# Reshaping a nanobody interface against NIS1

The starting design is a 113-residue nanobody with no convincingly modelled position on its target, the secreted protein NIS1 from Diaporthales. All structures and binding effects here are computed, and would need checking by experiment.

Target sequence: MRASSVLTASASLFSLAHARIFGVGVPSTIKPGDTFDLIIEAQNYIQPVTDVAIAVGYSLGGAPAADGLGIFLTAFDLVDESNVPVNYNKSVTLPATAHTGAATFTASLTTLYGARYEPTLVPFSISFTIGNETSTAYVYDGL

Starting nanobody: QVQLVESGGGLVQPGRSLRLSCAASGYIKRILDFAWYRQAPGKQRELVASITIHGSAEYADSVKGRFTISRDNGKNTVYLQMNSLKPEDTAVYYCNVNGKNYWGQGTQVTVSS

Structure prediction before any mutation:
Amino acid sequence: MRASSVLTASASLFSLAHARIFGVGVPSTIKPGDTFDLIIEAQNYIQPVTDVAIAVGYSLGGAPAADGLGIFLTAFDLVDESNVPVNYNKSVTLPATAHTGAATFTASLTTLYGARYEPTLVPFSISFTIGNETSTAYVYDGL
Amino acid sequence: QVQLVESGGGLVQPGRSLRLSCAASGYIKRILDFAWYRQAPGKQRELVASITIHGSAEYADSVKGRFTISRDNGKNTVYLQMNSLKPEDTAVYYCNVNGKNYWGQGTQVTVSS
Repeated sequence: MRASSVLTASASLFSLAHARIFGVGVPSTIKPGDTFDLIIEAQNYIQPVTDVAIAVGYSLGGAPAADGLGIFLTAFDLVDESNVPVNYNKSVTLPATAHTGAATFTASLTTLYGARYEPTLVPFSISFTIGNETSTAYVYDGL
Repeated sequence: QVQLVESGGGLVQPGRSLRLSCAASGYIKRILDFAWYRQAPGKQRELVASITIHGSAEYADSVKGRFTISRDNGKNTVYLQMNSLKPEDTAVYYCNVNGKNYWGQGTQVTVSS
């Protein structure tokens, strides 16, 4: 946690401006059982934002039901990363039992907008492939 | 895929008012925020005002108290009411959706006697 305190002091110099999450990214192909980085993209925004949490899942083929995430993968508390205009990563593991083929990665971001802390749900959806090797190439969805 | 059409600009005397409109059309997944920017000749485009989906607004110091941003979510339209106009408000005004790099033609506002 001391390294986080040093990074927080440095981020304070850069976080005089506000920021929000505008996108997410995953590898274009992910191998079952692999741990990969979820890229969370953040950029400057004129108002403060409290990013509360992001929950992520996947489905085989196309997107799941409109209000669903498909098969649950994991979730993250994001509060400490709020208002910093720097992309960051979260580690996610695709289950070893995942079936190969075309797939959709889903995310639901819960965030509080502005000085009034206005709760907002922001969905993301990314077509990707479950395959033999996890790619270095990424695919994204954003605002 | 998103198209932005600004309107309502013109030539006015100092101290007068104008109301700008911007309609967003095309495929729009969700408009979380609108913003107004302006660009005077030889200057960088600058943020003037923004408004969240919930109606909360923020303003640049140079326009605070004189300009009011508002939105009509049913029409995907943002407005800028500009009161007490000054010569330094002379610029092309652009609206923006979700901070994306999508820009319309803008609408010219000229404040001069």

Numbering runs sequentially along each chain, without an antibody scheme. Every replacement is in the nanobody, and each mutant is built from and compared with the working design, the best so far.

## 1. G99->M/K100->R

With G99->M/K100->R in CDR3, computed binding goes up. The nanobody now has a defined position, with M99 against target Y45 and I46, and R100 against target F22. Methionine offers hydrophobic surface that glycine lacks, and arginine's flat guanidinium suits an aromatic ring. Either could explain the gain, and both are kept.

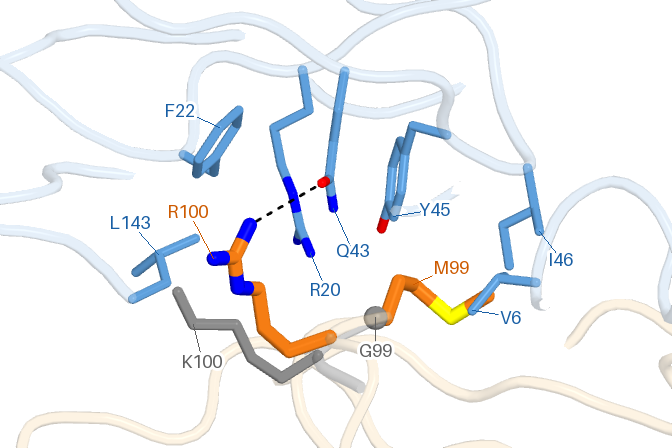
G99->M/K100->R near target F22, Y45 and I46, with the old binder overlaid on the new pose, old side chains gray, new ones orange and target residues blue. Throughout, dashed lines are the polar contacts of just the one model drawn; the text counts only contacts that most of the models share.

## 2. S50->W

S50->W in CDR2 is predicted to strengthen binding. Serine only grazes target I46 and Q47, whereas tryptophan rests against I46. Covering that hydrophobic loop residue apparently outweighs a lost hydrogen bond between nanobody S56 and target R116. W50 joins the working design.

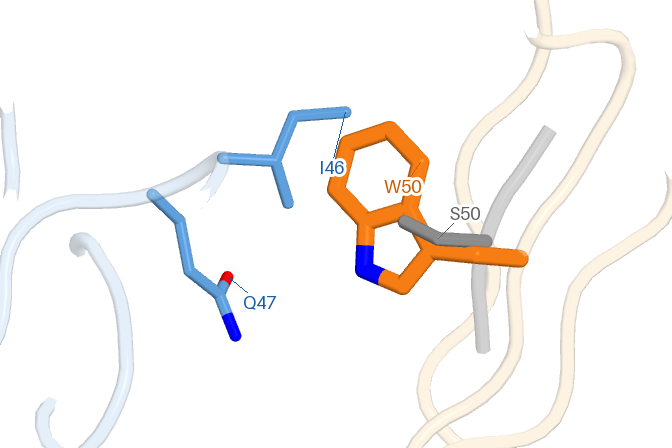
S50->W beside target I46 and Q47.

## 3. D33->Y

D33->Y in CDR1 sends computed binding sharply down. The aspartate forms a salt bridge with target R20, and both hydrogen-bonds to and lies against target Y45. With tyrosine, the nanobody cannot be reliably placed. Lost charge or added bulk could be responsible, and D33 stays.

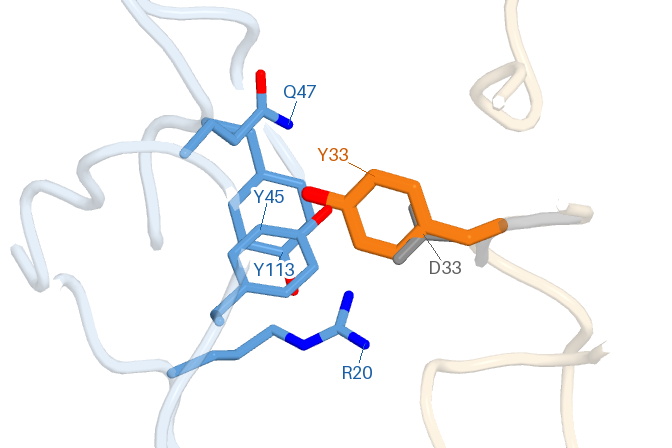
D33->Y overlaid on the earlier pose, near target R20, Y45 and Y113.

## 4. D33->V

D33->V is predicted to weaken binding greatly. Valine is compact but can supply neither the salt bridge to target R20 nor the hydrogen bond to Y45, and the placement again becomes uncertain. This points to lost polar chemistry more than bulk. The mutant is dropped.

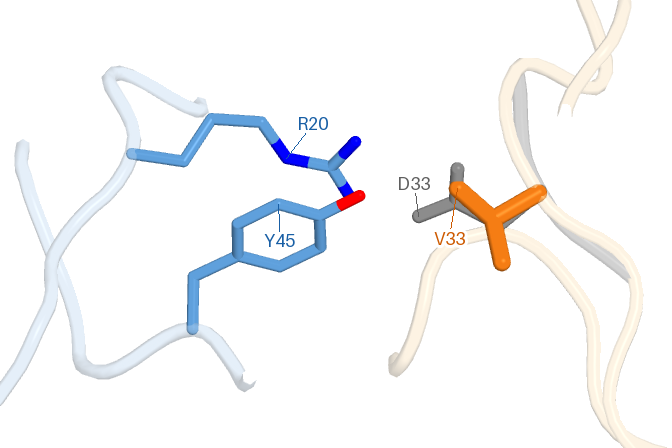
D33->V overlaid on the earlier pose, beside target R20 and Y45.

## 5. D33->Y/S56->M

For D33->Y/S56->M, computed binding falls steeply. Besides losing the aspartate, this mutant gives up the serine hydroxyl that now hydrogen-bonds to target E118, and no dependable complex emerges. D33->Y alone causes a large drop, so we learn little about methionine. Neither is kept.

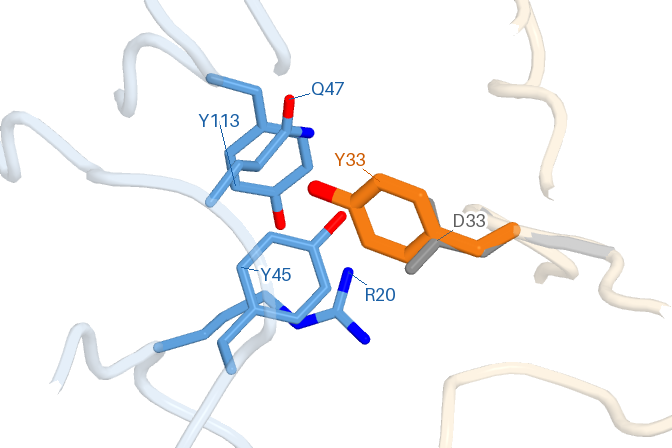
D33->Y from this mutant overlaid on the earlier pose, near target R20 and Y45.

## 6. R30->K/Y102->L

R30->K/Y102->L leaves computed binding about level. In CDR1, R30 hydrogen-bonds to the target backbone at P123, leans on P123 and L143, and pairs with the charge of D141. Lysine instead bonds to the backbone of target L121. In CDR3, Y102 just brushes target L143, and leucine finds no lasting partner. The arginine's particular contacts seem replaceable, but the working design is unchanged.

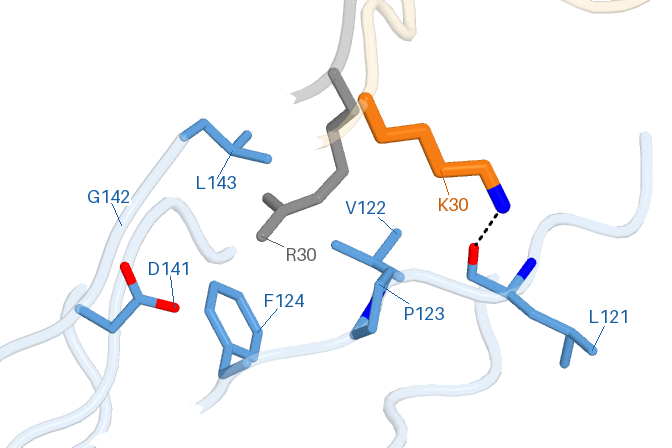
R30->K near target L121, P123, D141 and L143.

## 7. W50->S/T52->H

W50->S/T52->H is predicted to weaken binding. Returning to serine leaves only a glancing contact with target I46. Histidine trades threonine's hydrogen bond to target E118 for packing against Y113 and T120. Given mutant 2, losing tryptophan probably contributes, while histidine's own effect is unresolved. Both replacements are set aside.

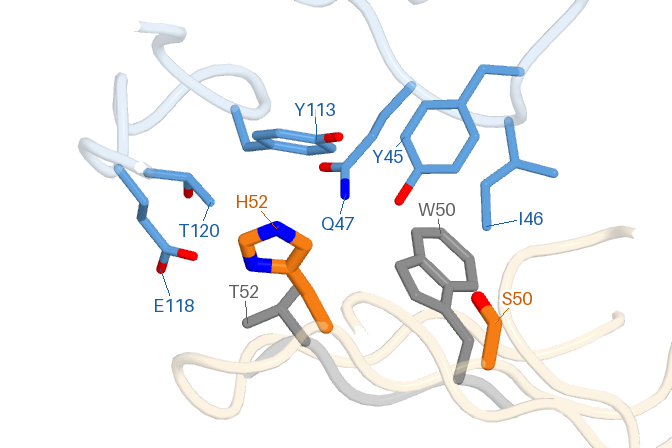
W50->S/T52->H with target I46, Y113, E118 and T120.

## 8. D33->L

With D33->L, computed binding goes far down. Leucine branches much as aspartate does, but offers no carboxylate to target R20 and Y45, and the nanobody loses its defined position. Similar shape appears insufficient, so D33 remains.

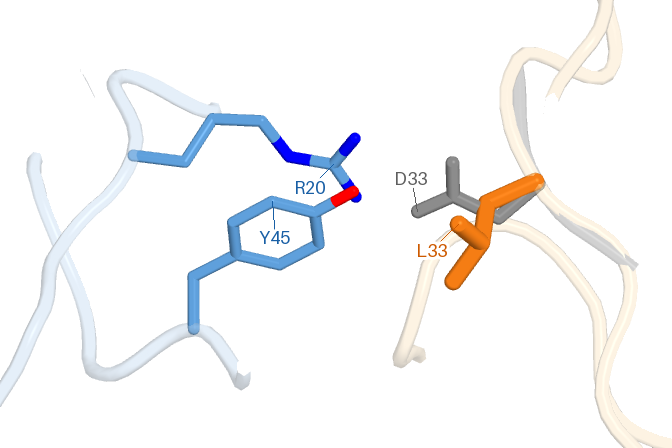
D33->L overlaid on the earlier pose, next to target R20 and Y45.

## 9. R30->V/D33->L

R30->V/D33->L is predicted to weaken binding severely. It removes the charges that pair with target D141 and R20, respectively, and leaves no trustworthy placement. D33->L already does comparable damage alone, so valine cannot be judged. The pair is discarded.

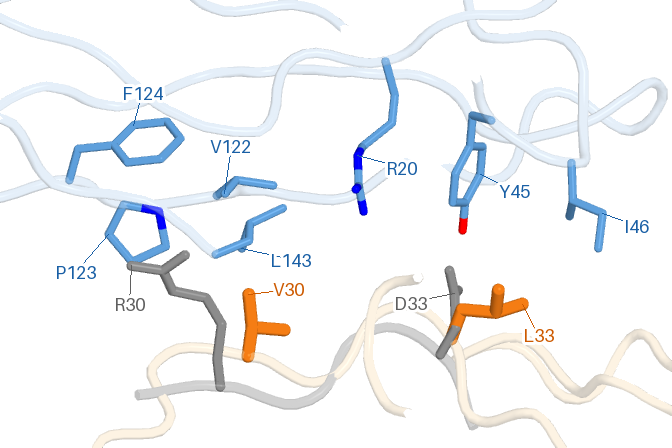
R30->V/D33->L among target R20, Y45, P123 and L143.

## 10. K29->N/D33->V

K29->N/D33->V brings a large drop in computed binding. In CDR1, K29 lies against target D141 in a salt bridge that neutral asparagine cannot form. The modelled complex becomes unreliable, but D33->V is enough to account for that. Neither replacement goes forward.

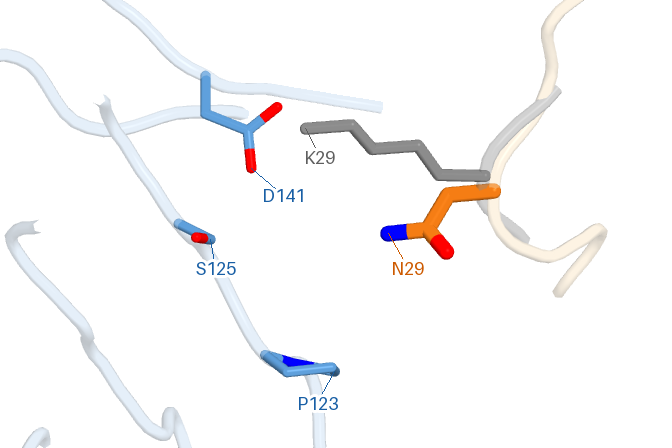
K29->N overlaid on the earlier pose, near target P123, S125 and D141.

## 11. R30->A/M99->R

After R30->A/M99->R, computed binding is much lower. Alanine cannot reproduce arginine's reach to target P123, D141 and L143, while M99->R puts a charge where methionine covers target Y45 and I46. Either could hurt, and the new placement is too uncertain to say which. The working design stands.

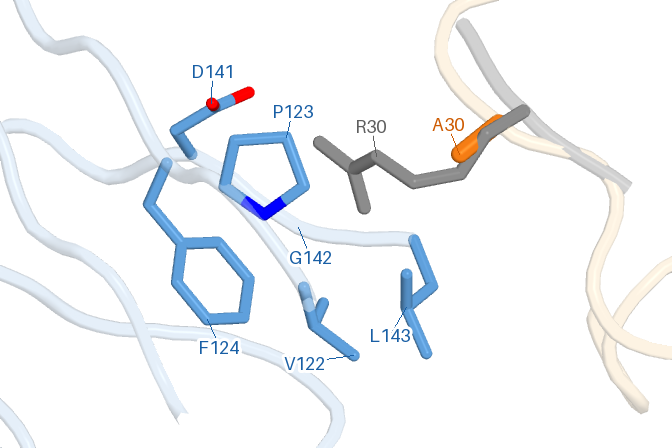
R30->A beside target P123, D141 and L143.

## 12. R30->M/S56->R/E58->I

R30->M/S56->R/E58->I is predicted to strengthen binding. M30 exchanges arginine's contacts for hydrophobic packing against target V122. R56 replaces serine's hydrogen bond to target E118 with a salt bridge and lies along both E118 and R116, despite the latter's like charge. Where E58 has no consistent partner, I58 meets target I46. Nanobody M99 also picks up target Q43.

Added hydrophobic contact and the new charge pair plausibly help, though their shares cannot be separated. All three replacements are carried forward.

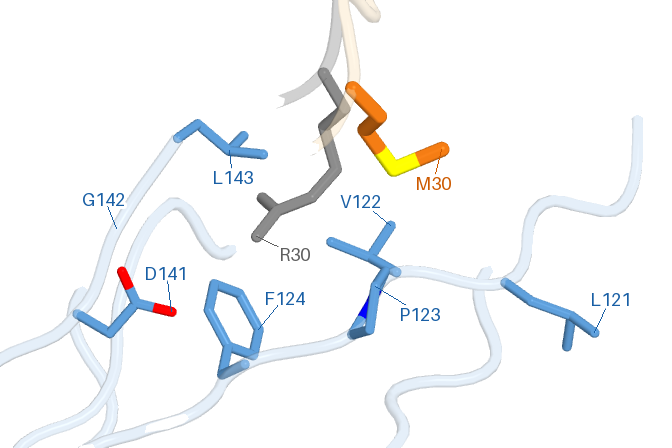
R30->M near target V122, P123, D141 and L143.

## 13. H54->Y/A57->T

With H54->Y/A57->T in CDR2, computed binding goes up sharply. Tyrosine does what histidine did, resting on target E118 and hydrogen-bonding to T120 and the P119 backbone. Neither alanine nor threonine at 57 keeps contact with the target, so the local contacts do not explain the gain.

Elsewhere, nanobody Y27 gains a hydrogen bond to target D141, and nanobody L32 and W50 settle against target Y113 and Q47, respectively. CDR3 loses the packing of M99 against target Q43 and of R100 against target L143. The nanobody may be seating itself a little differently. Both replacements enter the working design.

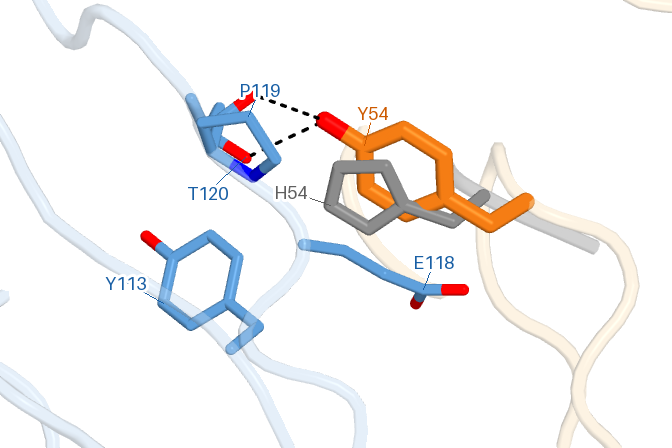
H54->Y with target Y113, E118, P119 and T120.

## 14. K29->G/N98->R

K29->G/N98->R is predicted to weaken binding drastically. By now K29 hydrogen-bonds to the target backbone at P123, lies across P123 and F124, and forms a salt bridge with D141. Glycine removes that whole side chain. In CDR3, N98 touches target L143 and bonds through its backbone to target R20, which might repel an incoming arginine. No credible complex remains to distinguish these explanations, and neither replacement is kept.

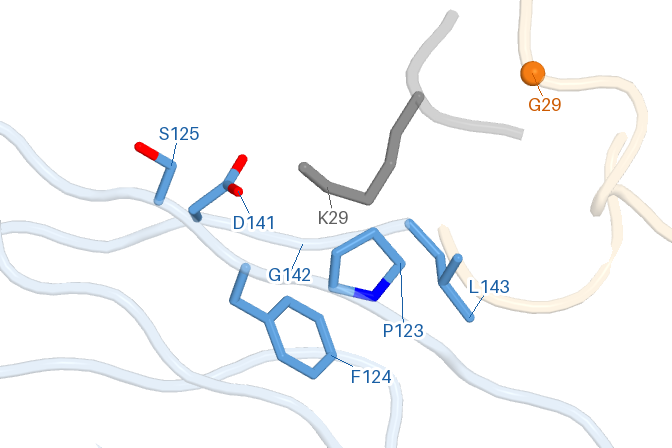
K29->G overlaid on the earlier pose, near target P123, F124 and D141.

## 15. D33->S/Y54->A

D33->S/Y54->A drives computed binding far down. Serine is polar but has no charge for target R20, and alanine lacks the ring and hydroxyl that Y54 presents to target E118, P119 and T120. The placement becomes uncertain. Earlier mutants suggest that losing D33 could suffice, so the cost of Y54->A is unknown. Both are dropped.

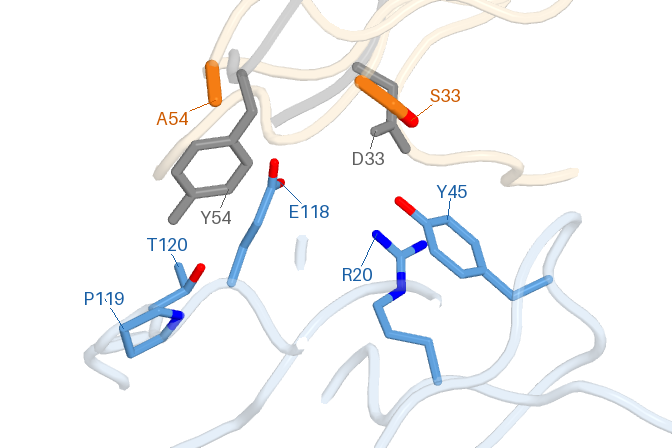
D33->S/Y54->A with target R20, Y45, E118, P119 and T120.

## What NIS1 wants from a binder

The best design is mutant 13, carrying R30->M/S50->W/H54->Y/S56->R/A57->T/E58->I/G99->M/K100->R. Its computed binding is far above the start's, and its interface is modelled with confidence.

Final nanobody: QVQLVESGGGLVQPGRSLRLSCAASGYIKMILDFAWYRQAPGKQRELVAWITIYGRTIYADSVKGRFTISRDNGKNTVYLQMNSLKPEDTAVYYCNVNMRNYWGQGTQVTVSS

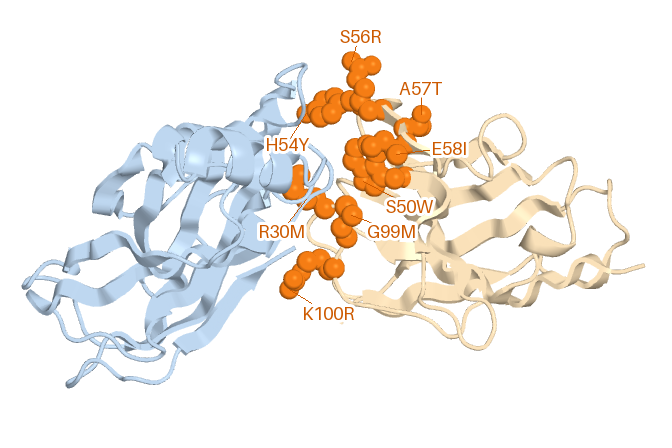
The final complex, with the target pale blue, the nanobody pale orange and side chains that differ from the start as orange spheres.

The predictions most clearly favor aspartate at nanobody position 33, facing target R20 and Y45. They also favor hydrophobic cover for the target loop around I46, supplied by W50, I58 and M99. Of these, only W50 is tested alone.

With less direct support, they favor lysine at 29 for target D141, an aromatic hydrogen-bonding residue at 54 for target P119 and T120, and arginines at 56 and 100 for target E118 and F22, respectively. Position 30 appears to accept long side chains, charged or not.

Above all, the predictions argue against replacing D33. Shrinking K29 or W50, or putting arginine at 98 or 99, also looks unfavorable, although the evidence at 29, 98 and 99 comes only from combined replacements.